# Reading mutations in a minibinder against a phage zinc finger protein

The target is a DNA-binding phage zinc finger domain-containing protein from unclassified Caudoviricetes, or possibly one domain of it.

Target sequence: MDADPGLLARNDQLEKELADLRGKFFEALKFVRLGALGATCDSCGAKPSKHCYGNGPMWPPHRGRHEKALKELDELLAEAADVV

Starting minibinder: MWRMMRRMARMIVKLAKKGDEKLAERLEERLLAFFIDAGMDLAGNHSKRAFRLGRKLRRKLDRALEEAKTEPDEDKAVNRMMRLGRRFIRKLQ

Backbone model:
């Protein structure tokens, strides 16, 4: 059964939007060093959306957490592009 | 930064409506993390309160995403998610 042309056009648009989001989002995140809470912290084990823990809750997060979060988001957006 | 979060919210809505619920939920978790991260950076040191309110925000975002699946107006669904994030951050300021 042939694919609906409207469905194919919508899928192509979604792929473009994911690629554009990936590029622009990473540039902004690198510049402002935001998004660390997206990853599990290797230093204290804090899970996503949870604060780092040292002598009690801490801010800013442990070193390296934001770079890990950016790498994982990049992989997630690449996975999304493959599925759509 | 708000523009980029809005674009992420729109992608989450599009994925949920397309039926990619698992991927939409994974991106929703990242959007939540960004709202909490932004709240901490913009509002100063309200760390315990930010994370307590963040748990409530997660439930609100989950409901908004579920509603988005049947909302014909994509902008309305996106606005709903963004308002939740902005309100969260305002409570921390």
């Amino acid at each position: 059964m042939d694919a609906d042309p409207g469905l194919l056009a919508r899928n192509d648009q979604l792929e473009k939007e994911l690629a554009d989001l990936r590029g622009k989002f990473f540039e902004a995140l690198k510049f402002v060093r935001l998004g660390a809470l997206g990853a599990t912290c290797d230093s204290c084990g804090a899970k996503p959306s949870k604060h780092c823990y040292g002598n009690g809750p801490m801010w800013p997060p442990h070193r390296g957490r934001h770079e890990k979060a950016l790498k994982e988001l990049d992989e997630l957006l690449a996975e999304a592009a493959d599925v759509v | 930064m708000w523009r980029m979060m809005r674009r992420m919210a729109r992608m989450i809505v599009k994925l949920a409506k397309k039926g990619d619920e698992k991927l939409a939920e994974r991106l929703e978790e990242r959007l939540l993390a960004f709202f909490i991260d932004a709240g901490m950076d913009l509002a100063g040191n309200h760390s315990k309160r930010a994370f307590r309110l963040g748990r409530k925000l997660r439930r609100k975002l989950d409901r908004a995403l579920e509603e988005a699946k049947t909302e014909p107006d994509e902008d309305k669904a996106v606005n709903r998610m963004m308002r939740l994030g902005r309100r969260f951050i305002r409570k921390l300021q």

The binder initially lays its first two helices against a largely hydrophobic face of the target that includes F25, L73 and L76, and also reaches loop residues such as H51 and W59. All structures and outcomes here come from computation, not experiment. Each round mutates the parent sequence, the best design so far, and is judged against it.

## Round 1: L23R

Binder L23, in helix 2, rests against target A80. What happens if it becomes arginine?

Prediction: The mutation is deleterious, and the model cannot place the variant with confidence. A charged side chain probably suits this nonpolar contact poorly. The parent sequence stays.

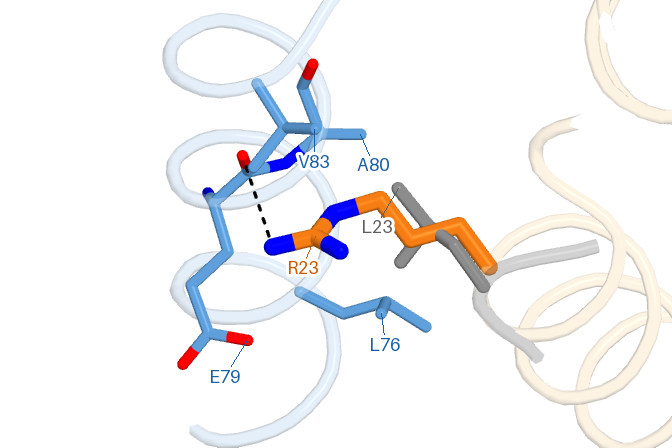
L23R near target L76, E79, A80 and V83, with the old side chain gray, the new one orange and target residues blue. The close-ups each come from a single predicted structure, whose polar contacts are dashed; some don't hold up in repeat predictions, and the text doesn't count them.

## Round 2: K14E + N45V + H46L

Binder K14, in helix 1, touches target L14 and forms a salt bridge with E17. Binder loop residues N45 and H46 make no steady contact. How does a charge reversal plus two nonpolar replacements fare?

Prediction: The variant is superior by the score and becomes the parent sequence. L46 packs against target H51, P57 and W59, V45 grazes W59, and E14 meets V84. Covering ring-shaped side chains with leucine plausibly helps, but the three mutations cannot be credited separately.

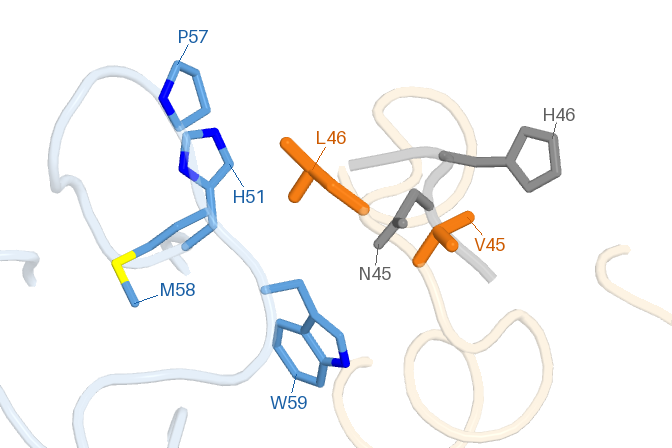
H46L and N45V beside target H51, P57, M58 and W59.

## Round 3: R30Q

Binder R30, in helix 2, lies against target G38 and L73 and hydrogen-bonds to the backbone of A69. What does a shorter, uncharged glutamine do here?

Prediction: This is a large gain, and Q30 joins the parent sequence. It keeps both packing partners and hydrogen-bonds to the backbone of target G38 instead. Helix 1 also picks up target L18, L29 and A81. Glutamine may fit this space better while still satisfying a backbone polar group.

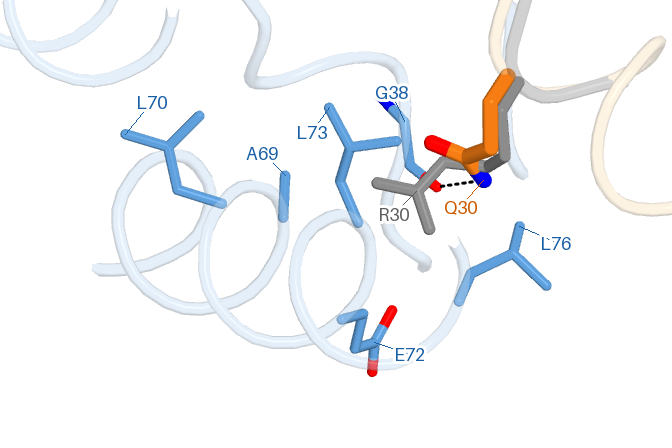
R30Q among target G38, A69, L73 and L76.

## Round 4: E29A

Binder E29, in helix 2, leans on target P48. Can alanine take its place?

Prediction: The variant is far less likely to bind, by the model. A29 only brushes target S49, probably being too short to reach the proline. E29 is retained.

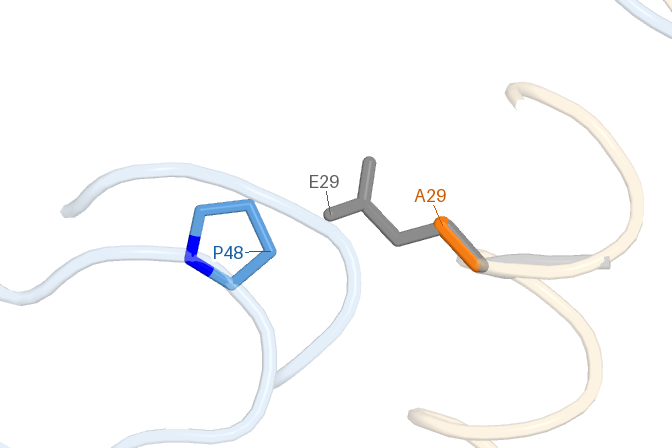
E29A next to target P48.

## Round 5: E14K + D37L + L46H

Binder E14 grazes target V84, and L46 contacts H51, P57, M58 and W59. Binder D37, in helix 2, hydrogen-bonds to the backbone of target G35, A36 and L37. What follows from two reversions and a leucine at 37?

Prediction: The combination is strongly damaging and is dropped. K14 meets target V84, H46 keeps only W59, and the new leucine touches L34 and W59 without hydrogen bonds. Both the lost bonds and the reduced loop packing could contribute.

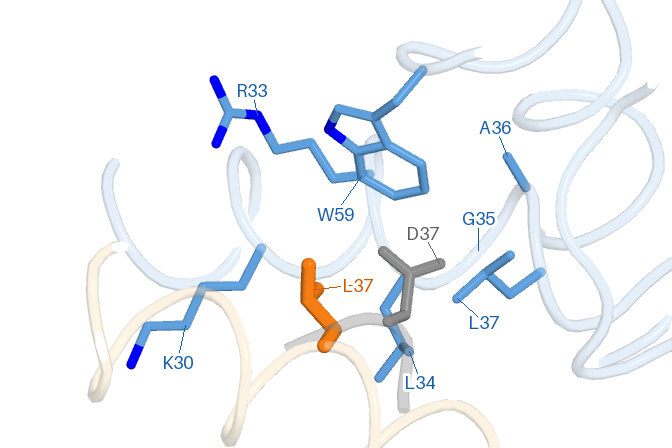
D37L beside target L34, G35, A36, L37 and W59.

## Round 6: L27M

Binder L27, in helix 2, sits against target L76. How does another hydrophobic residue, methionine, compare?

Prediction: It is far inferior by the score, with no reliable bound arrangement. Leucine's branched shape may matter, though the contacts do not establish why. L27 stays.

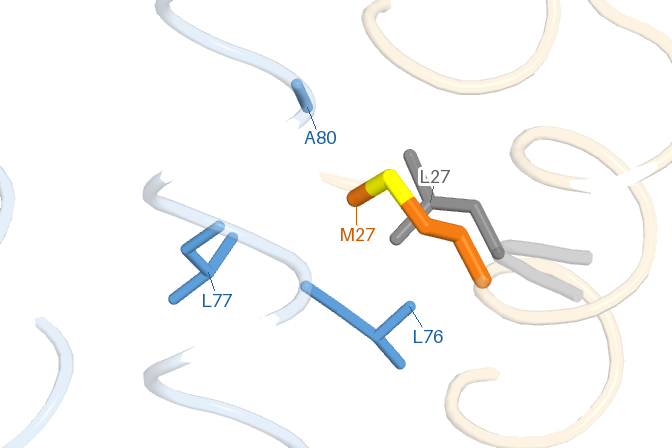
L27M near target L76, L77 and A80.

## Round 7: M4I + L23A + A38Y

Binder M4, in helix 1, contacts target L21, F25 and L77. In helix 2, L23 now meets target E79, A80 and V83, while A38 skims L34. What does reshaping all three do?

Prediction: The result is a large loss, and the docking becomes uncertain. Alanine could leave a gap, or isoleucine or tyrosine could crowd the interface, but no single cause is isolated. None is kept.

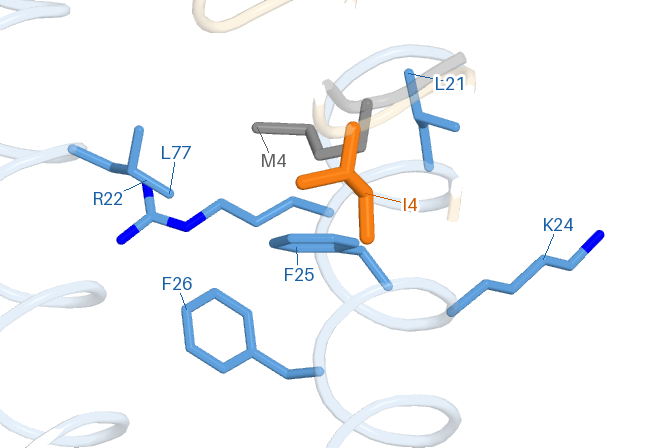
M4I, laid onto the earlier design's pose, near target L21, F25 and L77.

## Round 8: L32F

Binder L32, in helix 2, makes only glancing contact with target S49. What does a larger aromatic side chain bring?

Prediction: The mutation is highly deleterious and is discarded. F32 does pack against S49, but contacts with target L18, L21 and L34 disappear elsewhere. The ring may nudge the whole binder out of position.

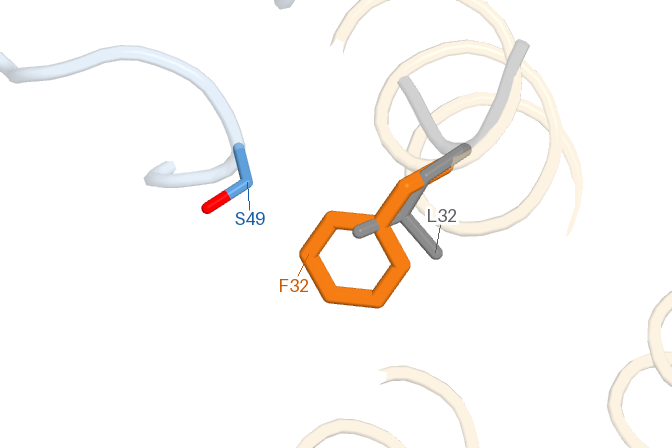
L32F beside target S49.

## Round 9: I36L

Binder I36, in helix 2, touches target L37 and S49. Does moving the side chain's branch point matter?

Prediction: The variant is less likely to bind, by the model, so I36 remains. Leucine keeps target S49 but loses L37, suggesting that isoleucine's shape better spans the two.

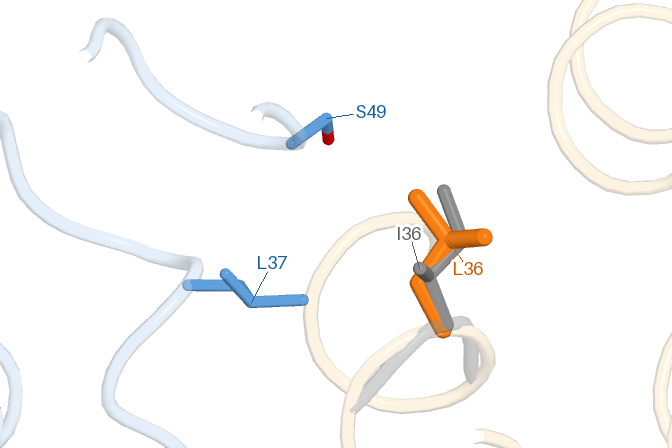
I36L with target L37 and S49.

## Round 10: M1V

Binder M1, just ahead of helix 1, nestles among target F25, A28, L29 and L34. How does valine serve here?

Prediction: The loss is large, and M1 stays. Valine reaches only F25, and binder M11 loses target L77. Methionine's length and flexibility probably let it cover the whole patch.

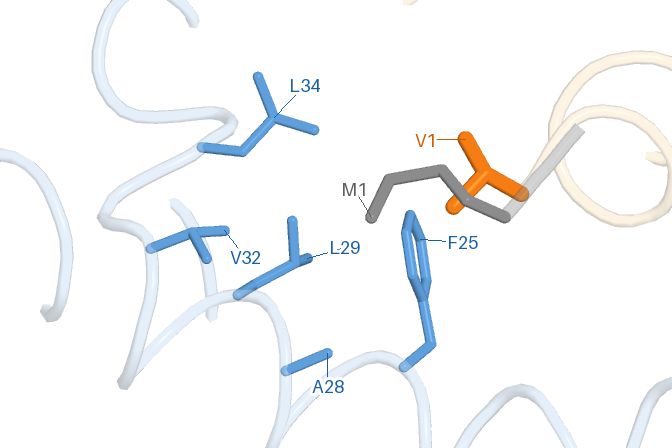
M1V among target F25, A28, L29 and L34.

## Round 11: Q30L

Binder Q30 packs against target G38 and L73 and hydrogen-bonds to the G38 backbone. What if it becomes purely nonpolar?

Prediction: Leucine is severely damaging, and the model settles on no dependable complex. Arginine and glutamine both offer a hydrogen bond to target backbone, which leucine's side chain cannot, so polarity appears to matter. Q30 is retained.

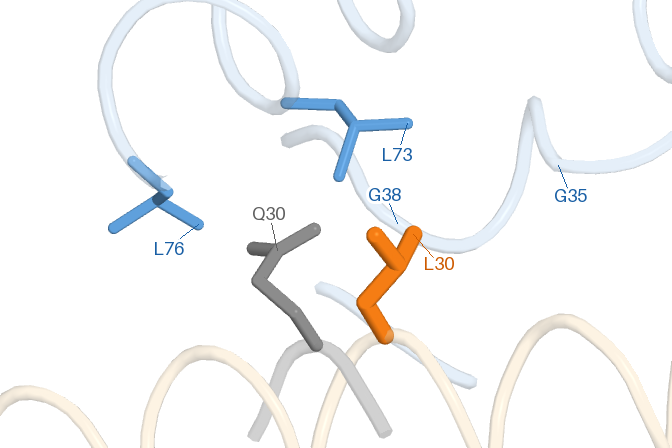
Q30L near target G35, G38, L73 and L76.

## Round 12: G44K

Binder G44, in the loop after helix 2, just brushes target W59. What does adding a lysine side chain do?

Prediction: The variant is far inferior by the score and cannot be positioned confidently. So slight a contact does not explain this, but the loop may need a backbone conformation that favors glycine. G44 stays.

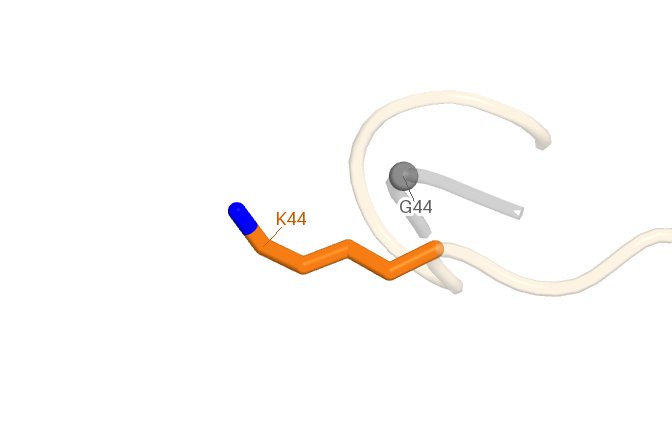
G44K, with no target residue close enough to be drawn.

## Round 13: R26H

Binder R26, in helix 2, lies along target L76 and forms a salt bridge with E79. Can histidine do this job?

Prediction: The change is strongly deleterious, leaving the binding mode unresolved. Shorter and mostly uncharged, histidine probably cannot maintain the salt bridge. R26 remains.

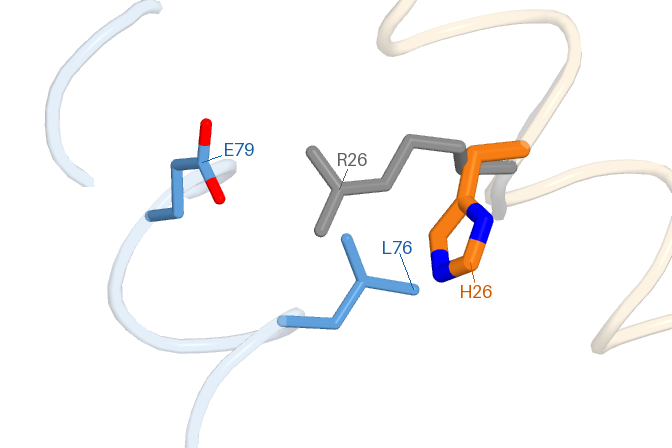
R26H, laid onto the earlier design's pose, beside target L76 and E79.

## Round 14: F34L

Binder F34, in helix 2, contacts target L29 and L34. What comes of trading its ring for leucine?

Prediction: The mutation is beneficial and enters the parent sequence. The new leucine packs against target F25 instead, while binder D41 loses touch with target L34. The smaller side chain may settle more comfortably, although the contacts alone do not explain the gain.

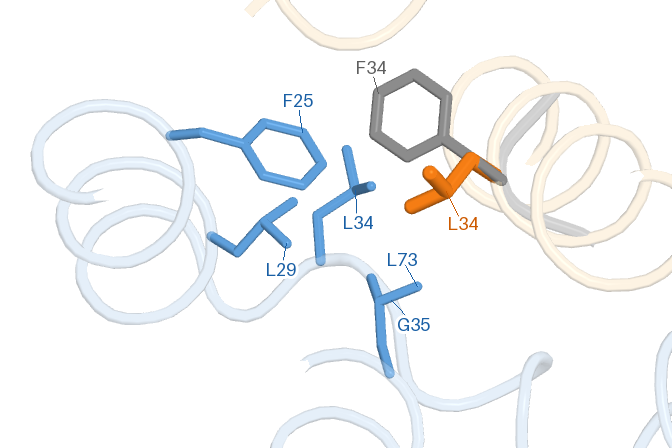
F34L among target F25, L29, L34 and L73.

## Round 15: M1F + R7M + D37N

Binder M1 covers target F25, A28, L29 and L34, and R7, in helix 1, touches target L18. Binder D37 hydrogen-bonds to the backbone of target residues 35 to 37. How does the design respond to an added ring and two fewer charges?

Prediction: Together they produce a large loss and are not kept. F1 retains only target L34, M7 adds E17 and L21, and N37 preserves the backbone bonds. Binder R10 also approaches the like-charged target R10. Poorer packing at position 1, the missing aspartate charge or this repulsion could each contribute.

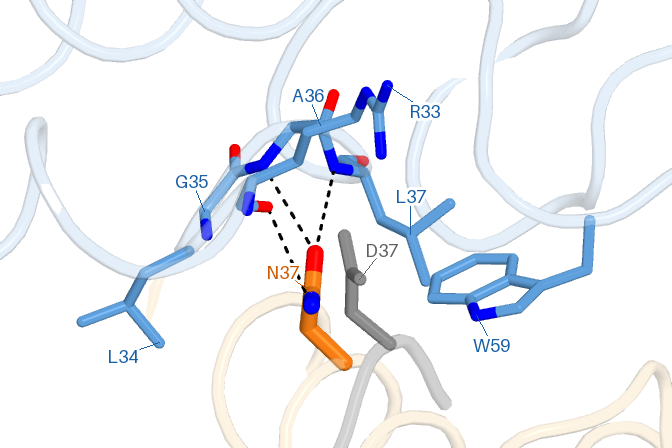
D37N beside target L34, G35, A36 and L37.

## Round 16: F51H

Binder F51, in helix 3, packs against target L37, S49, K50 and H51. Can a smaller, polar ring substitute?

Prediction: By the model, the variant is much less likely to bind, so F51 stays. Histidine keeps only target K50, and binder L34 loses target F25. This spot seems to need a broad nonpolar surface.

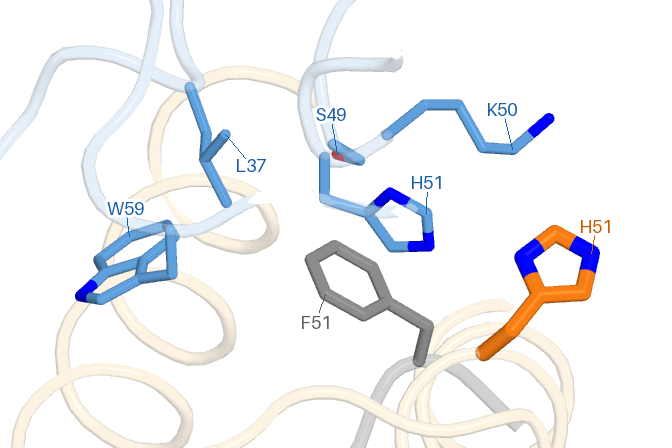
F51H near target L37, S49, K50 and H51.

## The resulting design

The best design carries K14E + R30Q + F34L + N45V + H46L. It is far superior to the start by the score, and its interface is modelled with confidence.

Final sequence: MWRMMRRMARMIVELAKKGDEKLAERLEEQLLALFIDAGMDLAGVLSKRAFRLGRKLRRKLDRALEEAKTEPDEDKAVNRMMRLGRRFIRKLQ

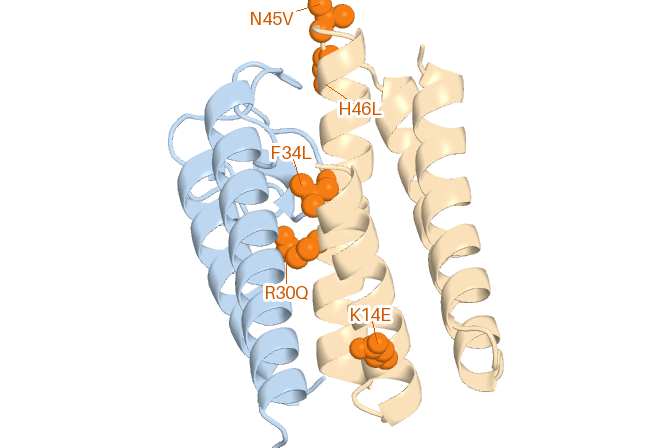
The final complex, with the target pale blue, the binder pale orange and side chains that differ from the start as orange spheres.

## What this target wants

Along the target's helices, the predictions favor closely fitted nonpolar side chains: methionine at binder position 1 and leucine at 23, 27 and 34. Around the target's L37 and loop residues, they favor binder I36, F51 and a glutamate at 29 that reaches target P48. Binder L46 covers target W59 and its neighbors, though it is never tested alone.

The favored polar residues are binder Q30, bonded to the target's G38 backbone, and R26, paired with target E79. Binder D37 also bonds to target backbone, but is only varied alongside other mutations.

The predictions argue against arginine at binder position 23, leucine at 30, an aromatic ring at 32, lysine in place of G44, and shorter side chains at 1, 26 and 29. Even conservative swaps such as L27M and I36L are predicted losses, so shape appears to matter as well as hydrophobicity.